Tuning a helical minibinder against RimM

The target is the ribosome maturation factor RimM from Bacillota, or possibly one domain of it.

Target sequence: MYIKIGQIVNTHGHRGELKVYPLSDDPQRFYELEHVYIKRNDEYMEYHVHSVRLHQNVVIIALREIPDMNEGEKMKGLYLELPAGELRPLPPGHYYHFQIVGLEVYEGEYYLGKVEEILETGSNDVYVVKKERQKPIYLPALKEVIKKIDLDSGKMEVQIPPGLLE

Starting design, an 84-residue minibinder: QDDDDEIIRDIKRRLRRDVRRQIRMALQLIRAPDDPEYKQRFQLYLVRFLNFRDDVDDARSIEELEELIDRFDRLVEKVERLIQ

Folding the sequences together gives this model.
Amino acid sequence: MYIKIGQIVNTHGHRGELKVYPLSDDPQRFYELEHVYIKRNDEYMEYHVHSVRLHQNVVIIALREIPDMNEGEKMKGLYLELPAGELRPLPPGHYYHFQIVGLEVYEGEYYLGKVEEILETGSNDVYVVKKERQKPIYLPALKEVIKKIDLDSGKMEVQIPPGLLE
Amino acid sequence: QDDDDEIIRDIKRRLRRDVRRQIRMALQLIRAPDDPEYKQRFQLYLVRFLNFRDDVDDARSIEELEELIDRFDRLVEKVERLIQ
């Protein structure tokens, strides 16, 4: 079982570096990686990490098997993954996206739906919350909005600013 | 009937384009090196335009679309005051 830890969104430079959006709120774990897997043609292919650096909320990663921009362009849209057993816990208060997706979202006792997906903005993420037979609602991942995440109960508590859903 | 449907589709297409323009602007401002308080405000406006976009898709009448246009104009005015 493989867990998505980042998505390749673009190339960087001309030597095959990849710009990756991390699928967690603590990308520091990328510095510890010696390898990653990418699913290609329904098979997980191993790629070896040559270097990692962080720039704001984006990871720049070089993989030894991807030596130039032409090969890097083929990787756009694909995911960096790890086997579940190799995934290390994040510090308290930080989460992988897979831990957030599926949480039931409440404001007080009012059920808003489940987190269906997470949109990356280059800063704080946006949680897409969906309730059956209703259009999705979008909530920014700001401390003023996301009040508590309880993985044990599978719940997220929020406080929606006035006018946000109008 | 069929004429109203064409008018509704035309209004929706134009309003969606204007909303996308605002979403792109908000994303650019969020990504710029700037005051964290401004980033938070633009994050909130980004989310308002995302939610508003779905309201446009759900509209079924010209009257509903006219109300949405008014709401869009008021929201854009608030964003413009923020940029000043």
């Amino acid at each position: 079982m493989y867990i998505k830890i980042g998505q390749i969104v673009n190339t960087h430079g001309h030597r095959g570096e990849l710009k990756v959006y991390p699928l967690s709120d603590d990308p520091q774990r990328f510095y510890e990686l010696e390898h990653v897997y990418i699913k290609r043609n329904d098979e997980y292919m191993e790629y070896h990490v040559h270097s990692v650096r962080l720039h704001q909320n984006v990871v720049i990663i070089a993989l030894r098997e991807i030596p130039d921009m032409n090969e890097g362009e083929k990787m756009k849209g694909l995911y960096l993954e790890l086997p579940a057993g190799e995934l290390r816990p994040l510090p308290p208060g930080h989460y992988y996206h897979f831990q957030i997706v599926g949480l039931e979202v409440y404001e007080g006792e009012y059920y808003l739906g489940k987190v269906e997906e997470i949109l990356e903005t280059g800063s704080n993420d946006v949680y897409v919350v969906k309730k059956e037979r209703q259009k999705p609602i979008y909530l920014p991942a700001l401390k003023e909005v996301i009040k508590k995440i309880d993985l044990d109960s599978g719940k997220m508590e929020v406080q929606i600013p006035p006018g946000l859903l109008e | 009937q069929d004429d109203d449907d064409e008018i509704i589709r035309d209004i929706k297409r134009r309003l969606r384009r204007d909303v996308r323009r605002q979403i792109r602007m908000a994303l650019q401002l969020i990504r710029a090196p700037d005051d964290p308080e401004y980033k938070q405000r633009f994050q909130l406006y980004l989310v308002r335009f995302l939610n508003f976009r779905d309201d446009v898709d759900d509209a079924r009448s010209i009257e509903e679309l006219e109300e949405l246009i008014d709401r869009f104009d008021r929201l854009v005015e608030k964003v413009e005051r923020l940029i000043q």

The binder has three helices, and the second makes most of the contacts. Its Val47 sits among the target's Val126, Tyr138, Leu139, Pro140 and Leu164. Nearby, binder residues Gln43, Arg48 and Asn51 hydrogen-bond to the target's backbone, while Asp55 and Asp58 form salt bridges with the target's Lys135. The first helix meets the target's Thr121 loop, and the third reaches its terminal Glu166.

Every structure and binding effect here is computed, and however believable, none has been measured. Each mutant is made from, and compared with, the best design so far, called the baseline.

1. Ile62 to Val leaves predicted affinity about the same. This position in the binder's third helix makes no lasting contact with the target as either residue, so removing a methyl group has little to act on at the interface. The starting design remains the baseline.

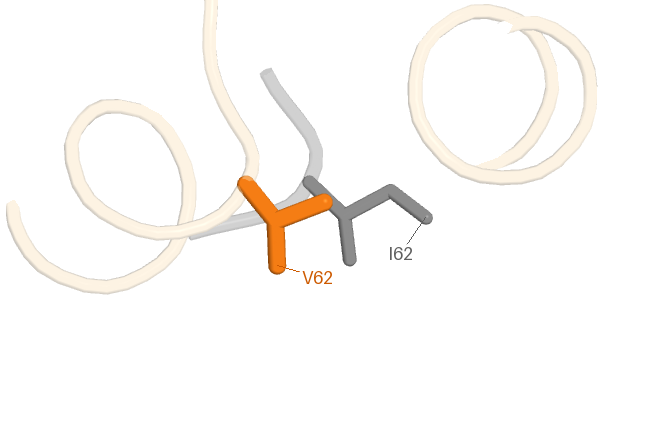
Ile62 to Val, with the old side chain gray and the new one orange; target residues, blue in these close-ups, are too distant to appear here. Throughout, dashed lines are the polar contacts of just the one model drawn; the text goes by what most predictions agree on, which may be fewer bonds.

2. Asp58 to Glu has a neutral predicted effect. In the second helix, the longer acid still touches the target's Lys135 but no longer forms a salt bridge with it. Elsewhere, binder Asp54 gains a hydrogen bond to target Tyr138, and binder Arg48 loses its bond to the backbone of target Pro162. These shifts may roughly cancel, and Asp58 stays.

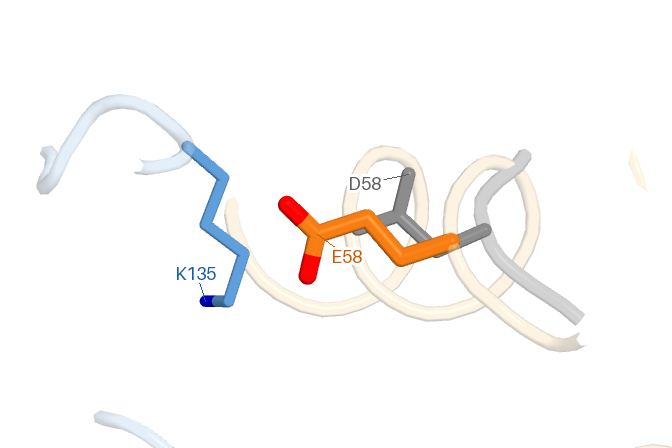
Asp58 to Glu, beside the target's Lys135.

3. With Arg53 to Val, predicted affinity falls. The arginine only grazes the target's Tyr138, yet the mutant has no reliably modelled binding position. So faint a contact does not explain the loss, though valine's branched side chain may be a poor fit for the second helix here. Arg53 is retained.

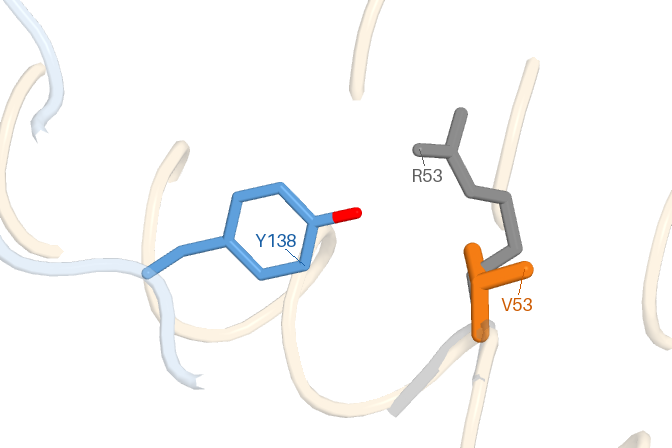
Arg53 to Val, near the target's Tyr138.

4. The Ile30 to His mutant is expected to be a weaker binder. Ile30, in the first helix, lies at the fringe of the target's Thr121 and Ser123, and with histidine the complex becomes uncertain. A polar ring may fit poorly where an aliphatic side chain sat, either against this loop or within the binder. The mutation is dropped.

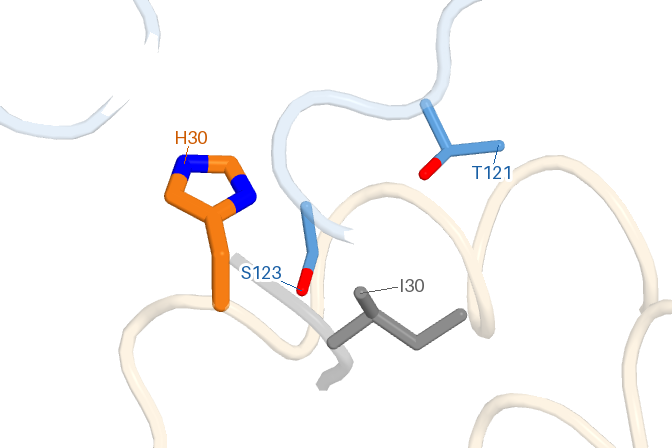
Ile30 to His, overlaid on the earlier design's pose, with the target's Thr121 and Ser123.

5. Gln43 to Arg has a negative predicted effect. The glutamine hydrogen-bonds to the backbone of the target's Asn124 and rests against that residue and Pro140. No dependable pose emerges with arginine, whose length and charge may be hard to accommodate between these target loops. The baseline is unchanged.

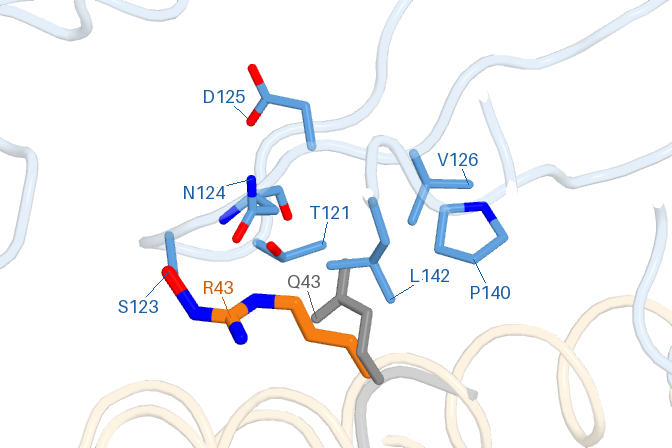
Gln43 to Arg, among target residues including Asn124, Val126, Pro140 and Leu142.

6. Predicted affinity falls with Arg48 to Val. Arginine reaches from the second helix to the backbone of the target's Pro162 and lies along Leu164. Valine has neither that reach nor a side-chain hydrogen-bond donor, which may be why the mutant cannot be placed with confidence. Arg48 stays.

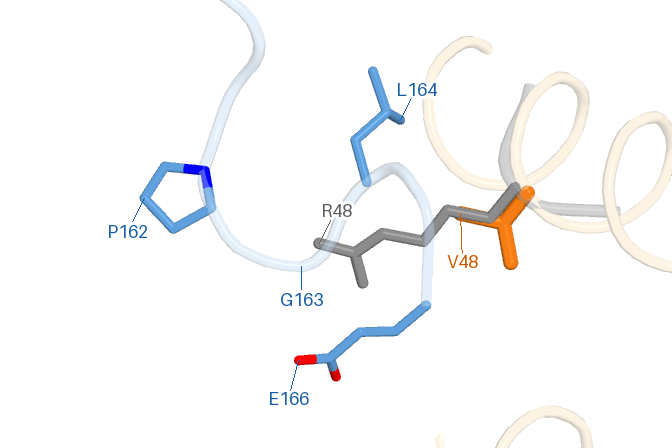
Arg48 to Val, facing the target's Pro162, Gly163, Leu164 and Glu166.

7. Asp55 to Ser gives what is expected to be a stronger binder. The salt bridge to the target's Lys135 disappears, serine makes no persistent contact in its place, and binder Arg48 loses its bond to target Pro162. These losses cannot explain a gain. One possibility is that removing a charge eases repulsion from the binder's own Asp54 and Asp58, or from the target's Glu166. This mutant becomes the baseline.

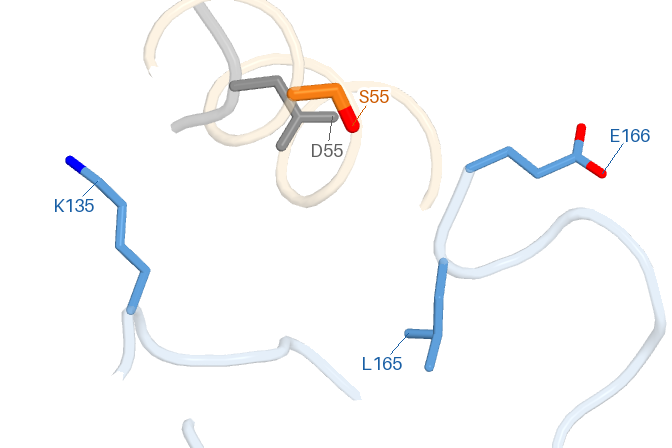
Asp55 to Ser, with the target's Lys135, Leu165 and Glu166.

8. Asp54 to Gln makes no appreciable difference to predicted affinity. Both side chains lean against the target's Lys135 from the second helix. Trading the acid for a longer, neutral amide preserves that contact, which suggests that the charge itself matters little here. The mutation is not carried forward.

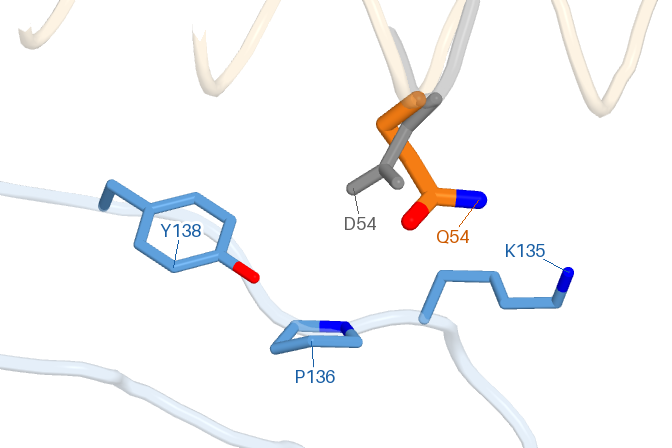
Asp54 to Gln, next to the target's Lys135, Pro136 and Tyr138.

9. Leu46 to Arg together with Asn51 to Asp makes predicted affinity fall sharply. In the baseline, Leu46 contacts the target's Thr121, while Asn51 hydrogen-bonds to the backbone of target Tyr138 and Leu164 and touches Tyr138 and Leu165. The mutant has no trustworthy pose. Both mutations bring charge to a largely nonpolar surface, and aspartate lacks asparagine's donor group, but the blame cannot be divided between them. Neither is kept.

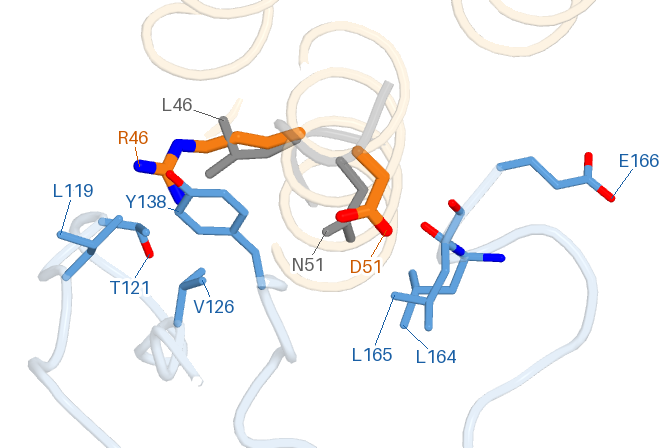
Leu46 to Arg and Asn51 to Asp, overlaid on the earlier design's pose, with target residues including Thr121, Tyr138 and Leu164.

10. For Asn51 to Thr with Arg71 to Met, the predicted effect is neutral. Threonine gives up the backbone hydrogen bonds and only brushes the target's Tyr138 and Leu165, while methionine, in the third helix, has looser contact with target Glu166 than arginine had. Binder Asp54 now touches and hydrogen-bonds to Tyr138, perhaps compensating. Asn51's bonds thus appear dispensable in this combination, but the baseline stands.

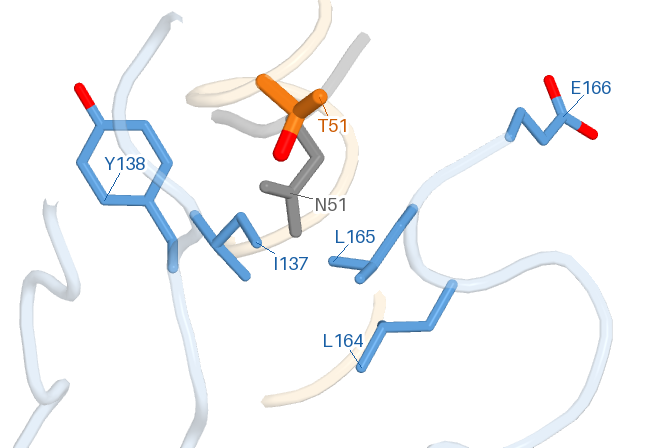
Asn51 to Thr, with the target's Tyr138, Leu164 and Leu165.

11. Combining Gln43 to Val with Leu44 to Met is expected to yield a much stronger binder. Valine stays against the target's Asn124 but loses glutamine's hydrogen bonds to Thr121 and the Asn124 backbone. At the neighboring position, leucine's contact with target Leu142 gives way to methionine's with Pro140 and Glu144. A compact nonpolar residue beside a flexible one may fit this surface better, with less polar surface to strip of water. Neither mutation is tested alone, so the credit belongs to the pair, and both enter the baseline.

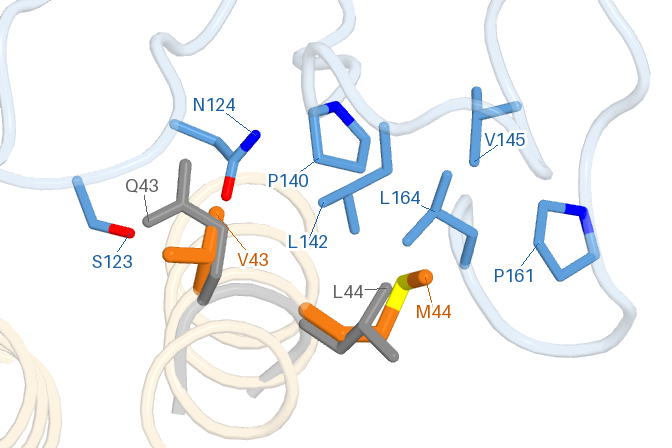
Gln43 to Val and Leu44 to Met, with target residues including Asn124, Pro140 and Leu142.

12. Predicted affinity holds steady with Gln40 to Glu. This second-helix residue keeps its contact with the target's Leu142, loses the one with Asn124, and brings a negative charge close to target Glu144. The expected repulsion carries no clear cost, perhaps because water can screen it at the edge of the site. Gln40 remains.

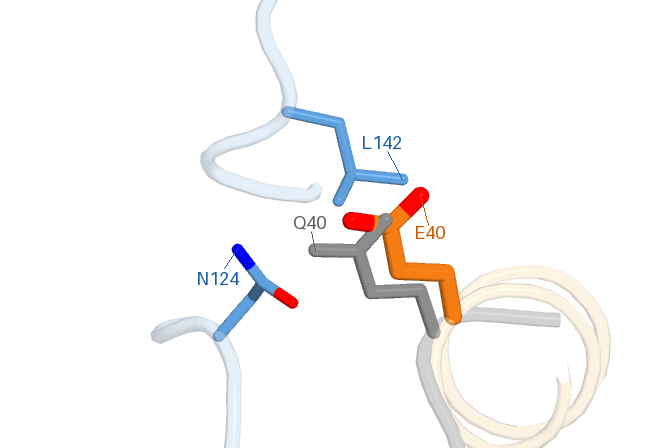
Gln40 to Glu, beside the target's Asn124 and Leu142.

13. Arg31 to Val plus Asn51 to Val has a negative predicted effect. In the first helix, a hydrogen bond to the backbone of the target's Thr121 is replaced by simple contact with Gly122. Val51 still touches target Tyr138 and Leu165 but cannot make asparagine's hydrogen bonds. Binder Met44 gains contact with target Leu142, Pro161 and Leu164, while binder Val47 and Arg71 lose touch with Leu139 and Glu166, respectively. The added packing seemingly does not offset the losses, though either mutation could be responsible. Both are discarded.

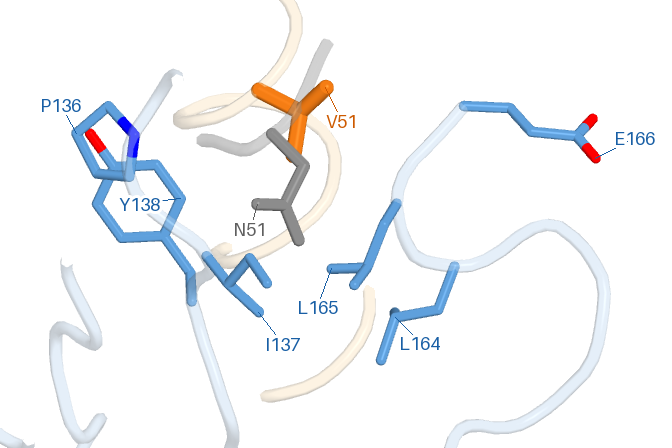
Asn51 to Val, with the target's Tyr138, Leu164 and Leu165.

14. A mutant carrying Arg31 to Met and Phe52 to Tyr is expected to be a weaker binder. Methionine merely skims the target's Thr121, without arginine's backbone hydrogen bond, and either aromatic residue at binder position 52 has only marginal contact with target Glu166. Losing Arg31's bond is the likelier cause, since the previous mutant loses it too, but neither isolates it. The baseline does not change.

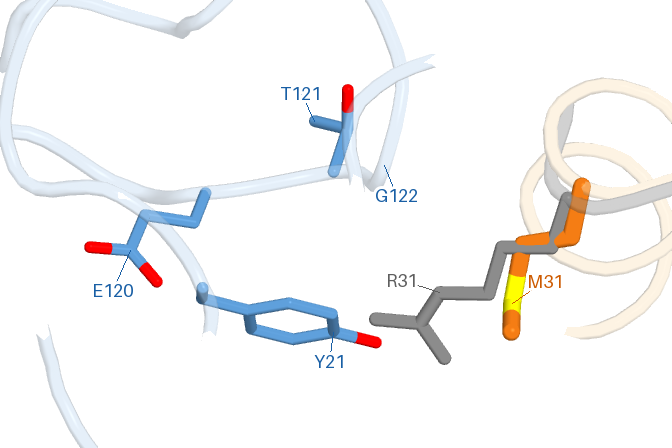
Arg31 to Met, near the target's Glu120, Thr121 and Gly122.

15. With Asp54 to Ala, predicted affinity rises. Aspartate had only glancing contact with the target's Lys135, Pro136 and Tyr138, whereas alanine settles against Lys135 and Pro136. Binder Ser55 now hydrogen-bonds to Lys135, and binder Arg48 to the backbone of target Gly163. Since glutamine brought no gain on an earlier baseline, charge removal alone seems insufficient. Alanine's small size and liking for helices may let the surfaces fit more closely. This mutant is the new baseline.

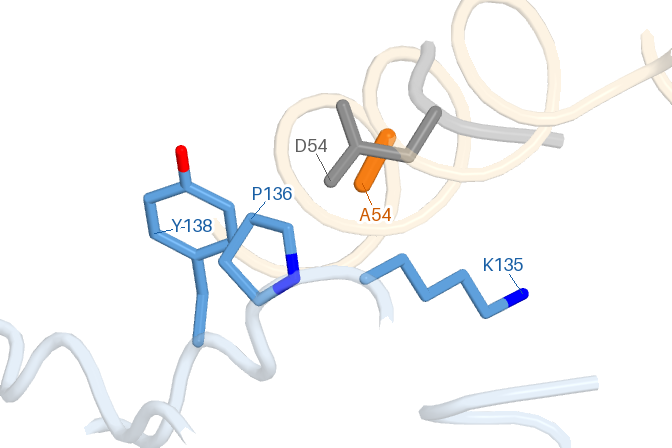
Asp54 to Ala, against the target's Lys135, Pro136 and Tyr138.

16. Val47 to Ala with Ile83 to Val leaves predicted affinity essentially level. Alanine keeps contact with the target's Pro140 but no longer reaches Val126, Tyr138, Leu139 or Leu164. Position 83, in the third helix, stays clear of the target. Binder Met44 adds a contact with target Pro161, which may help, but the contacts do not fully explain why so much packing can be spared. Neither mutation is adopted.

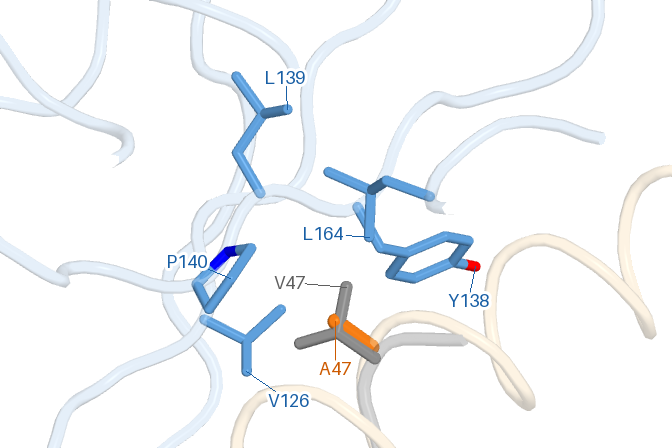
Val47 to Ala, amid the target's Val126, Tyr138, Leu139, Pro140 and Leu164.

The best design overall is the mutant from step 15, carrying Gln43 to Val, Leu44 to Met, Asp54 to Ala and Asp55 to Ser. Its interface is modelled with confidence, and it is expected to be a much stronger binder than the starting design.

Final design: QDDDDEIIRDIKRRLRRDVRRQIRMALQLIRAPDDPEYKQRFVMYLVRFLNFRASVDDARSIEELEELIDRFDRLVEKVERLIQ

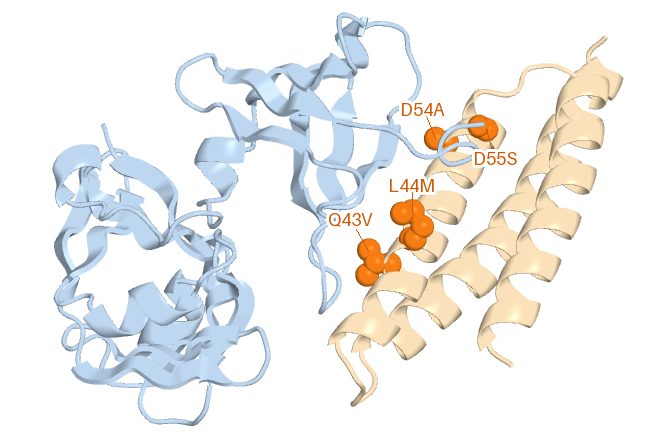
The whole final complex, with the target pale blue, the binder pale orange and the side chains that differ from the start as orange spheres.

For this target, the predictions favor a helix laid across the nonpolar surface around RimM's Tyr138, Pro140 and Leu164. The binder's Met44, Val47 and Leu50 cover it, with Val43 and Met44 favored as a pair and alanine tolerated at 47 in one double mutant. Binder Ile30 and Leu46 supply aliphatic contact with the target's Thr121 loop.

Around this core, the predictions favor side chains that hydrogen-bond to the target's backbone: Arg31 to Thr121, Arg48 to Pro162 and Gly163, and Asn51 to Tyr138 and Leu164. The evidence at 31 and 51 comes only from paired mutations, and one pair tolerates threonine at 51. Facing the target's Lys135, small uncharged residues, Ala54 and Ser55, are preferred to aspartates, even at the price of a salt bridge.

The predictions argue against histidine at binder position 30, arginine at 43, valine at 48 or 53, and charges introduced together at 46 and 51. The conservative changes tried at 40, 58 and 62 offer no predicted gain.